Fitting a nanobody to the strands of a bacterial archease

The chemical problem at this site is a mixed surface. The target, a bacterial archease, presents beta strands on which acidic side chains lie beside isoleucines, a histidine and a tyrosine. A binder has to cover the greasy patches without stranding the polar groups between them. All structures and binding effects here are computed, and none has been measured.

Target: MKNYELLDHTADIGIIVYGETKEKAFESAAEAMFDLMCPLEKIQEKECFDIEVDGEDLESLLVTWLNELLYVFEVQKLLFRRFDVTLIGHNQLISHCYGERFDPKKHEITREIKAVTYNLLKIEQREDKWMIQVVFDI

Starting nanobody: QVQLQESGGGLVQAGGSLRLSCAVSGITVSSSIVYWYRQAPGKQRELVAIITSSDRPLYADSAKGRFTISRDNTKNTVYLQMDNLKPEDTAVYYCNAHIGIDHYWGQGTQVTVSS

Predicted starting complex, target first:
């Protein structure tokens, strides 16, 4: 069972994820983004790549961080499956990102994600959990 | 083989200062991200400060303006200078180092701030 829901009827791909904390919701969003590109069960945790980003609010932190992950995939050829996020207020994020180098014999990229957008972006606290809705440009 | 050892805790009166040390052996601290956490009795562990691999300090709101994190690569040690201490700062303080795929915790050092 997937940890995310797909938004319907757009040319782009949108998701909804949940987490018990802001950090866990951020982690779920990144996991969903990579699962859309390559099934997570095909990605082993052989390496860790550390990412630091700044932002003005939670929304800009998320978009900047997810786009940085896409950039690292493009440049370093690293596919990620697990994330350990630390948020410092609403302005700074440190993450440890676990995965492995892309191997065309092992990994099939089924979707290309060009960018993470602010379109329909929501980060909201709902009862005892956090919800993130985010749209990817494909 | 990798060990983190906190030191510098103790009993101090409110308004006083302490410097905590996280001495690292078995790896080079200059390539790690080091976190200071604290845990008061009956409370969840909370972030205090981070020093990144590029020596950028980051602070939780409770620490801003009073605490300073720093790294001395020649001694393979990370410090937490704590000034203007308050009874609310009483806790066990832990350092945590993240290096590659691995992370390591110290045993903790008790800080007790009396009023």
């Amino acid at each position: 069972m997937k940890n995310y829901e797909l938004l319907d009827h757009t040319a782009d791909i949108g998701i909804i994820v949940y987490g018990e904390t802001k950090e866990k919701a951020f982690e779920s969003a990144a996991e969903a983004m990579f699962d859309l590109m390559c099934p997570l069960e095909k990605i082993q945790e052989k390496e860790c790549f550390d990412i630091e980003v700044d932002g003005e609010d939670l929304e800009s932190l998320l978009v900047t961080w997810l786009n940085e992950l896409l950039y690292v995939f493009e440049v370093q050829k690293l596919l990620f499956r697990r994330f350990d996020v630390t948020l410092i207020g609403h302005n700074q994020l440190i993450s440890h990102c676990y995965g492995e180098r892309f191997d065309p014999k092992k990994h099939e990229i089924t979707r290309e994600i060009k960018a993470v957008t602010y379109n329909l972006l929501k980060i909201e606290q709902r009862e005892d959990k956090w919800m993130i809705q985010v749209v990817f440009d494909i | 083989q990798v060990q983190l050892q906190e030191s510098g805790g103790g009993l101090v009166q409110a308004g006083g200062s302490l410097r905590l040390s996280c001495a690292v052996s078995g790896i080079t601290v200059s390539s790690s991200i080091v976190y200071w956490y604290r845990q008061a009795p009956g409370k969840q562990r909370e972030l205090v400060a981070i020093i990144t691999s590029s020596d950028r300090p980051l602070y939780a709101d409770s620490a801003k303006g009073r605490f300073t994190i720093s790294r001395d690569n020649t001694k393979n040690t990370v410090y937490l200078q704590m000034d203007n201490l308050k009874p609310e700062d009483t806790a066990v303080y832990y350092c945590n180092a993240h290096i590659g795929i691995d992370h390591y915790w110290g045993q903790g050092t008790q800080v007790t701030v009396s009023s």

Numbering is sequential along each chain, not by an antibody scheme. Mutations are always in the nanobody, and the starting design is the first running best.

Variant 1. I33M and Y35H alter CDR1, where Ile33 rests on target Asp50, and Tyr35 lies against target Thr86 and His96, hydrogen bonding to the latter. Y59N and G100K replace residues that graze target Ile88 and Cys48, respectively. The variant scores far below the start, with no dependable binding geometry. The shorter His35 may fail to reach His96.

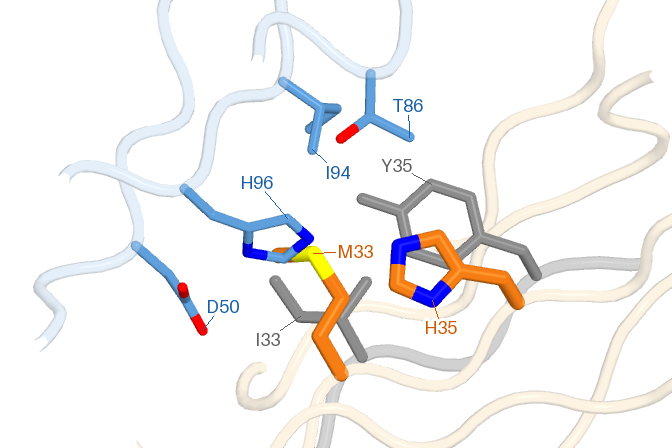
I33M and Y35H near target Asp50, Thr86, Ile94 and His96, with old side chains gray, new ones orange and target residues blue. Dashes in these pictures mark polar contacts in a single prediction; the discussion ignores those that don't recur across predictions.

Variant 2. I33F, S53T and I101L change the contact with target Asp50, a CDR2 serine with no steady partner, and the CDR3 residue against target Lys46 and Tyr98. The combination is predicted to be very damaging. It cannot be placed reliably, so there are no contacts to explain why.

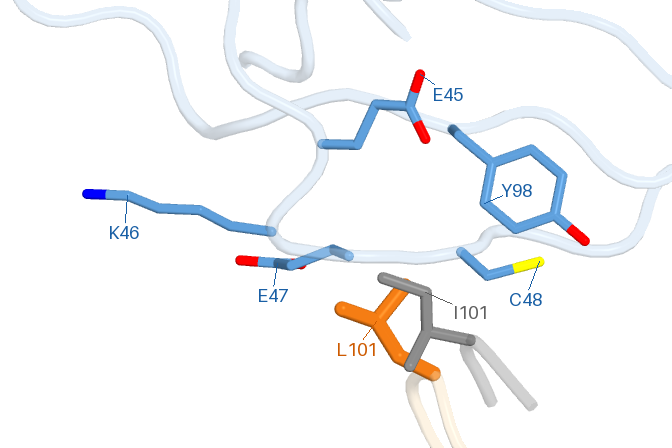
I101L beside target Lys46, Glu47, Cys48 and Tyr98.

Variant 3. R56K changes the salt bridge partner of target Asp54, and I101N the residue against target Lys46 and Tyr98. S54D and Y59K replace light contacts with target Glu52 and Ile88. This scores far below the running best, and its placement is uncertain. Adding a carboxylate near Glu52 could cause repulsion, while Asn101 gives up nonpolar surface.

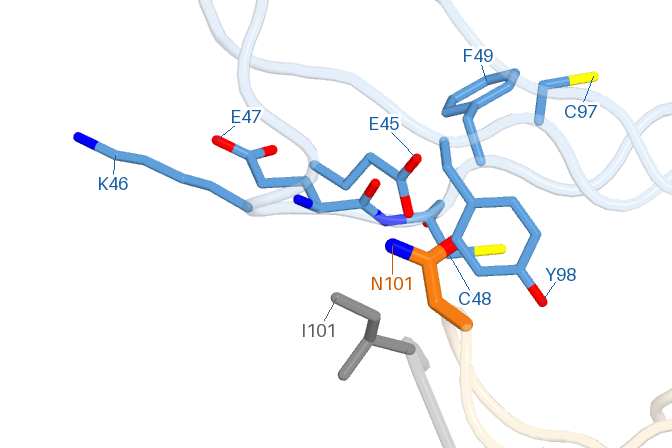
I101N, overlaid on the earlier pose, near target Lys46, Cys48 and Tyr98.

Variant 4. I33H and T52Y put rings where the nanobody meets target Asp50 and Glu52. The pair is predicted to be strongly damaging. His33 hydrogen bonds to the backbone of target Glu52, and Tyr52 to that of Asp50 while leaning on Ile51 and Glu52. However, the nanobody shifts: Tyr35 loses its Thr86 contact and His96 bond, and Ile50 leaves target Ile88. The new bonds apparently cannot repay those losses.

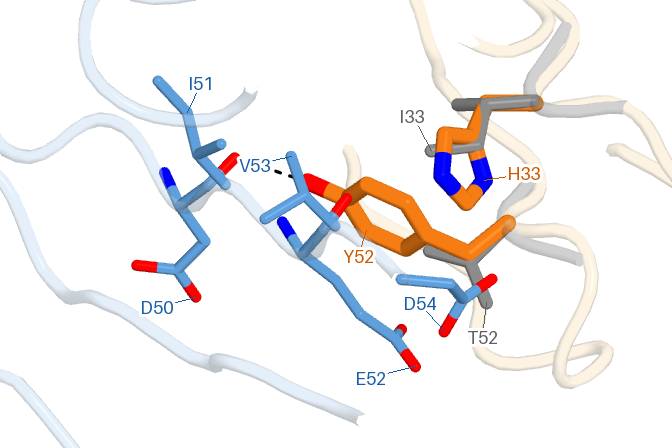
T52Y and I33H along target Asp50, Ile51 and Glu52, with the old binder laid onto the new pose.

Variant 5. R56T removes the charge paired with target Asp54. H98M replaces a CDR3 histidine that touches target Cys48 and hydrogen bonds to His96, and G100F enlarges a glycine skimming Cys48. The result falls far below the running best, without a credible docked arrangement. Losing both a salt bridge and a hydrogen bond is a plausible cause.

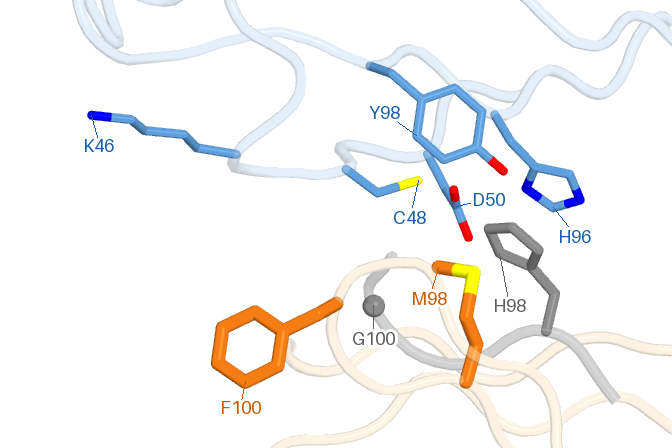
H98M and G100F near target Cys48, Asp50, His96 and Tyr98.

Variant 6. S53N and S54L change serines that reach no further than brushing target Glu52, while I101S shrinks the side chain against target Lys46 and Tyr98. The predicted damage is large, and no clear pose emerges. Serine probably covers too little of the lysine's hydrocarbon stem and the tyrosine ring.

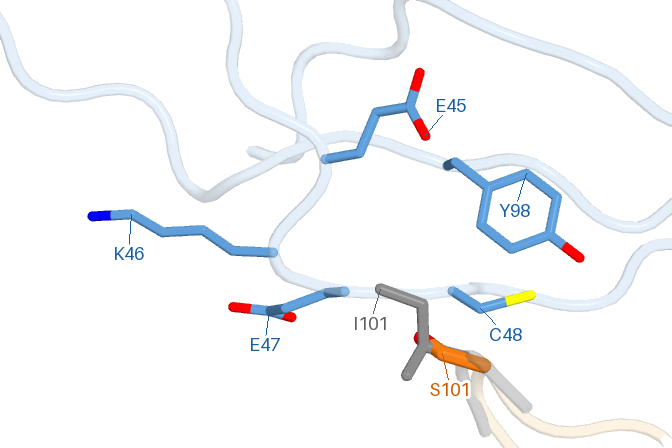
I101S beside target Lys46, Cys48 and Tyr98.

Variant 7. I33F and I101L again alter the contacts with target Asp50 and with Lys46 and Tyr98. They come with S32A, at a position without steady contact, and G100S, at the edge of target Cys48. The variant scores above the start and becomes the running best. Phe33 spreads across target Asp50, Glu52, Ile94 and His96, Leu101 adds Glu47 and Cys48, and Ser100 grazes Cys48 and Tyr98, though Tyr35 loses Thr86. Broader coverage probably helps, but variant 2 shares both I33F and I101L, so the accompanying mutations evidently matter.

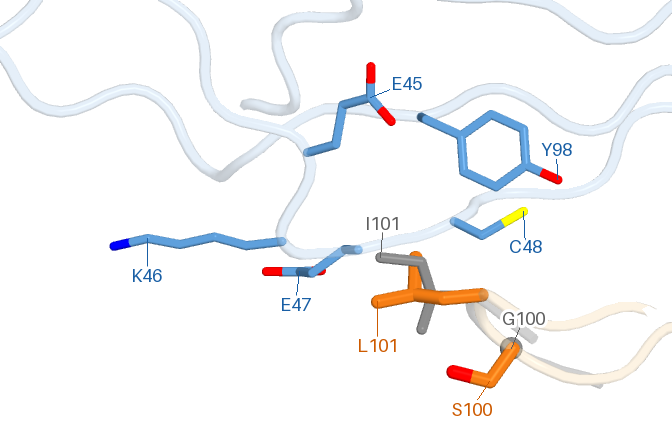
I101L and G100S beside target Lys46, Glu47, Cys48 and Tyr98.

Variant 8. I50S shrinks the residue on target Ile88, and H98S removes a ring now hydrogen bonded to target His96 and Tyr98. S100V changes the light contact with Cys48 and Tyr98, and H103K replaces a hydrogen bond partner of target Asp84. Together they score far below the running best, with no trustworthy pose. The two serines may leave gaps in the interface.

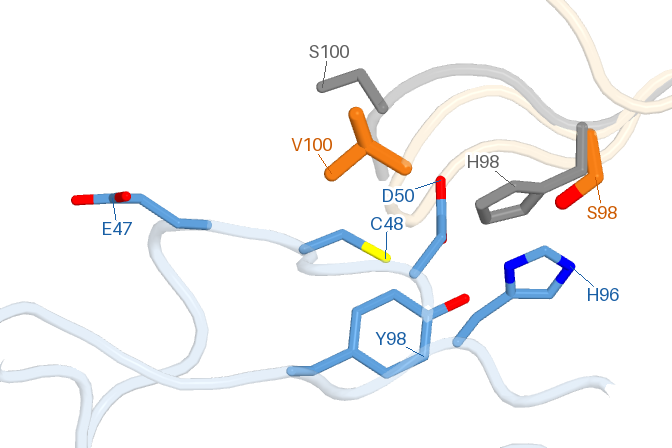
H98S and S100V, overlaid on the earlier pose, near target Cys48, His96 and Tyr98.

Variant 9. Y35H, I50R and H103K replace the residues meeting target His96, Ile88 and Asp84, respectively. They are predicted to be severely damaging, and the complex is poorly defined. A charged arginine seems ill suited to covering an isoleucine, although its effect is not isolated.

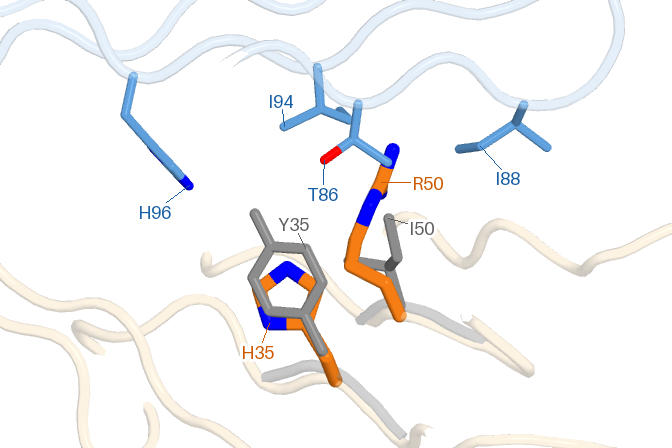
I50R and Y35H, overlaid on the earlier pose, near target Thr86, Ile88 and His96.

Variant 10. T28I and S31N in CDR1 and S53T in CDR2 all change residues with no steady target contact. The set is predicted to be advantageous and is carried forward. The new residues make no steady contact either, and nanobody Leu58 slips off target Ile88. The contacts do not explain the gain, which might come from loop shape.

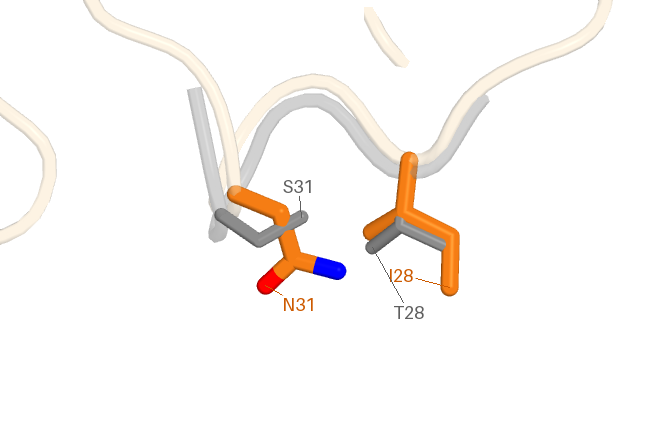
T28I and S31N, with no target residue close enough to draw.

Variant 11. Y35N and H98Y replace both residues that hydrogen bond to target His96, the second also bonding to Tyr98. This scores far below the running best and yields no reliable complex. Both replacements are polar, but asparagine is shorter and tyrosine longer than the original, so they probably miss the geometry.

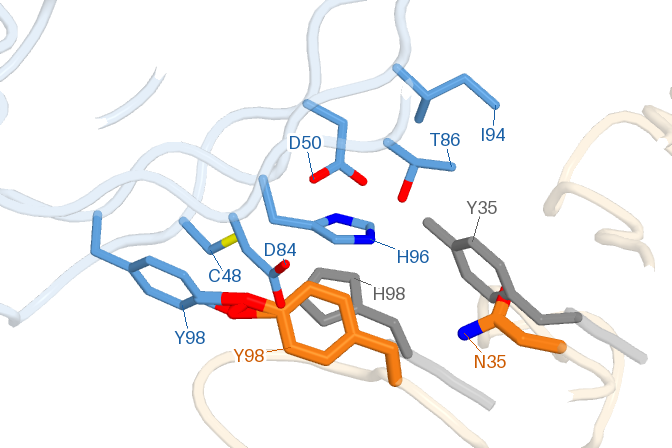
H98Y and Y35N around target Asp50, His96 and Tyr98.

Variant 12. Y35F removes the hydroxyl from the tyrosine bonded to target His96, and H103F replaces a histidine now bonded to target Tyr98. The prediction is heavily damaging. Phe35 only skims Thr86 and His96, while Phe103 settles against His96. Nanobody Ile50 gains target Ile94 and Leu58 regains Ile88, but Phe33 loses Glu52. Extra nonpolar contact seems a poor substitute for the polar pairing.

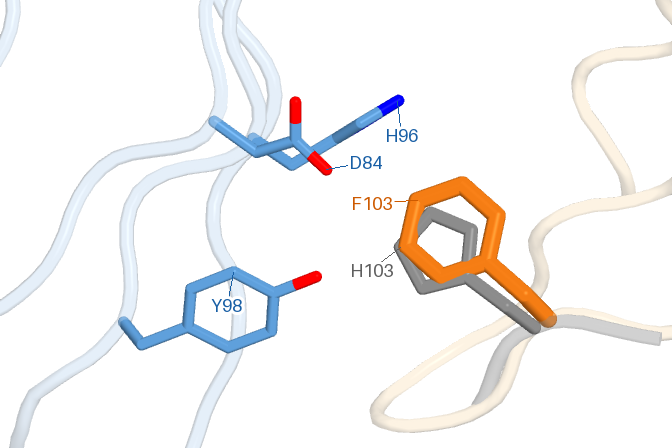
H103F near target Asp84, His96 and Tyr98.

Variant 13. T52N changes the residue against target Glu52, and H98T the one bonded to target His96 and Tyr98. The variant lands far below the running best, its position unresolved. Threonine likely lacks the reach of the histidine ring, though Asn52 may share the blame.

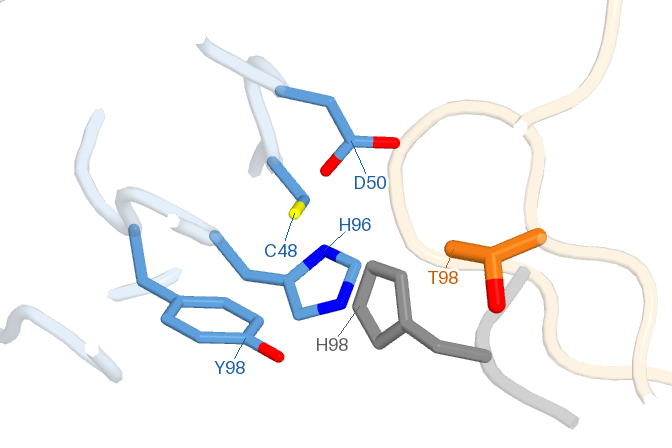
H98T near target Cys48, Asp50, His96 and Tyr98.

Variant 14. Y35F again alters the partner of target His96. R56W replaces an arginine now bridging target Glu52 and Asp54, while L58F and Y59L change residues that lie on target Ile94 and brush Ile88. The set is predicted to be highly damaging, with no convincing pose. Tryptophan cannot offset the carboxylates' charge, which may contribute.

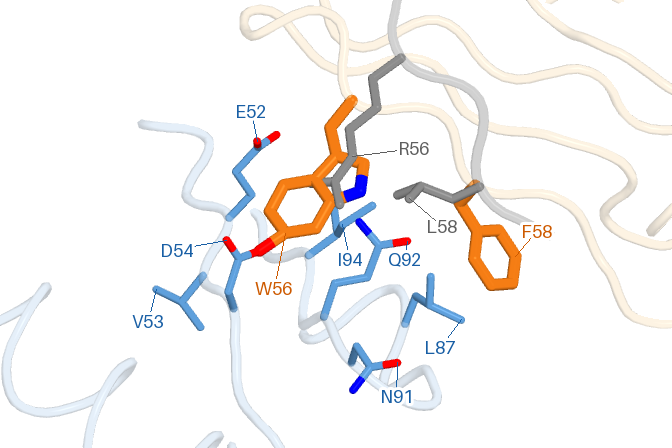
R56W and L58F near target Glu52, Asp54, Gln92 and Ile94.

Variant 15. Y35T shortens the residue bonded to target His96, and L101I restores isoleucine where leucine covers target Lys46, Glu47, Cys48 and Tyr98. It scores far below the running best and cannot be docked with certainty. Since the start docks with Ile101, suspicion falls more on the loss of Tyr35.

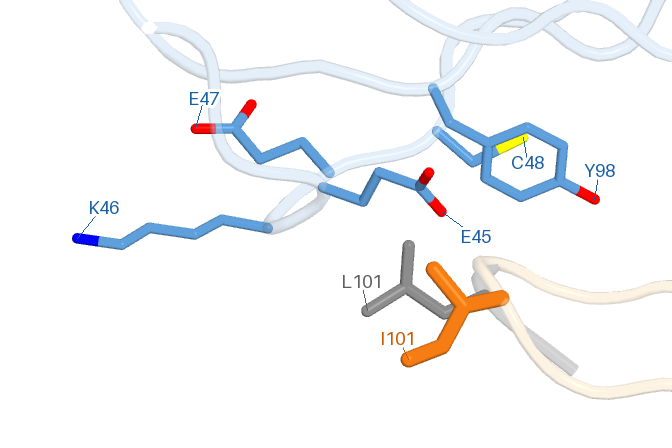
L101I beside target Lys46, Glu47, Cys48 and Tyr98.

Variant 16. D55G removes a CDR2 aspartate with no steady contact, and H103N replaces the histidine bonded to target Tyr98. The pair scores above the running best and takes its place. Gly55 has no steady partner, Asn103 only grazes Tyr98, and nanobody His98 loses its bond to that tyrosine, while Leu58 gains target Gln92. Shedding negative charge near an acidic strand may help, as may a more flexible turn. The bonds to Tyr98 look dispensable, which points to Tyr35's hydroxyl as the costlier loss in variant 12.

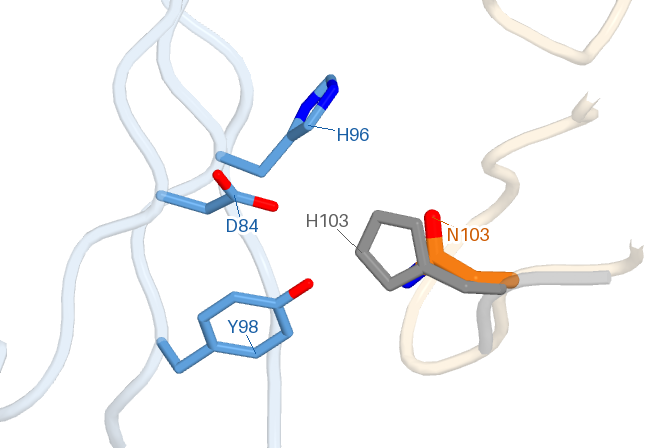
H103N near target Asp84, His96 and Tyr98.

Variant 17. F33V shrinks the ring spanning target Asp50, Glu52, Ile94 and His96, and L58R charges the position against target Gln92 and Ile94. These are predicted to be very damaging, leaving no settled pose. Both plausibly strip nonpolar cover from Ile94.

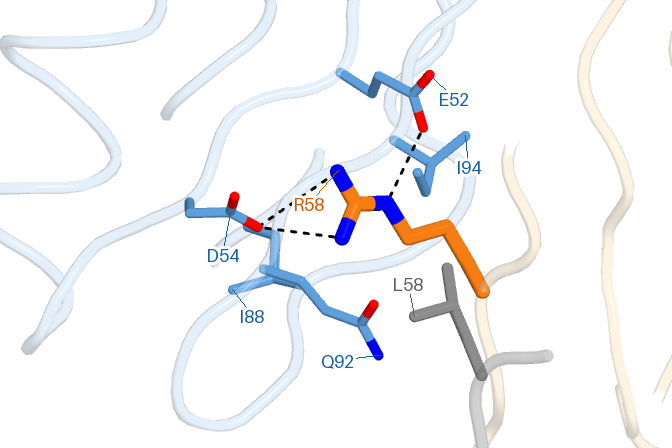
L58R near target Ile88, Gln92 and Ile94.

Variant 18. F33L replaces that same ring, R56G deletes the bridge to target Glu52 and Asp54, L58S shrinks the contact with target Gln92 and Ile94, and L101I changes the residue on target Lys46, Glu47, Cys48 and Tyr98. The variant scores far below the running best. Leu33 keeps only Asp50 and His96, Gly56 has no steady contact, and Ile101 loses Cys48. Nanobody Ile50 and Thr52 also leave target Ile88 and Glu52. There are gains: Ser58 hydrogen bonds to Gln92, Tyr35 bonds to Thr86 and presses on His96, and nanobody Leu47 meets target Leu87. They seem too small to replace the lost charge pairing and packing.

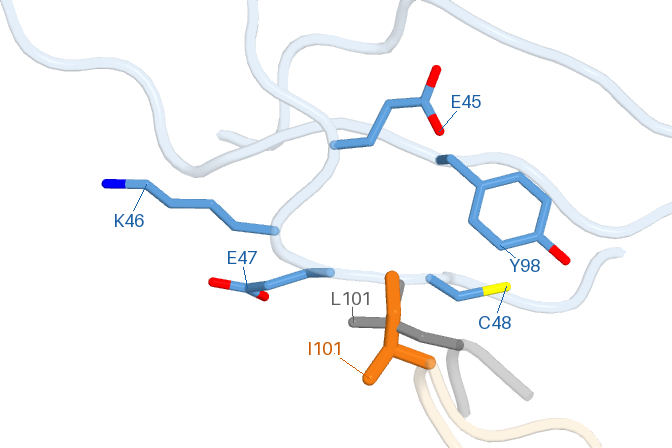
L101I against target Lys46, Glu47, Cys48 and Tyr98.

The overall best is variant 16, which carries T28I, S31N, S32A, I33F, S53T, D55G, G100S, I101L and H103N. It scores far above the start and has a confidently predicted interface.

Final nanobody: QVQLQESGGGLVQAGGSLRLSCAVSGIIVSNAFVYWYRQAPGKQRELVAIITTSGRPLYADSAKGRFTISRDNTKNTVYLQMDNLKPEDTAVYYCNAHISLDNYWGQGTQVTVSS

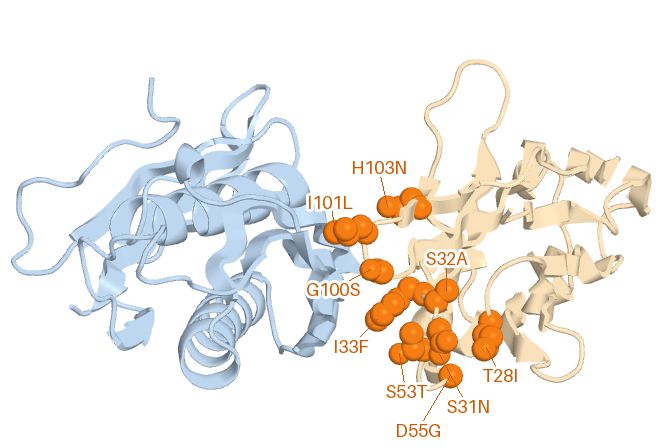
The final complex, with the target pale blue, the binder pale orange and side chains that differ from the start as orange spheres.

The predictions favor a polar center flanked by nonpolar cover. Nanobody Tyr35 and His98 hydrogen bond to target His96, with His98 also bonding to Asp50 and lying against Tyr98. Position 33 suits a broad aromatic ring across target Asp50, Glu52, Ile94 and His96. Aliphatic side chains fill the flanks: Ile50 on target Ile88, Leu58 on Gln92 and Ile94, and Leu101 on Lys46, Glu47, Cys48 and Tyr98. At the acidic end, a compact Thr52 rests on target Glu52 while Arg56 pairs with Glu52 and Asp54.

The predictions argue against replacing Tyr35, His98 or Arg56, putting charge or small polar residues on the target's isoleucines, and buying new hydrogen bonds with bulk that shifts the pose. Positions outside the interface deserve attention too. Because every variant combines mutations, these preferences are inferred from patterns, and no single mutation's effect is established.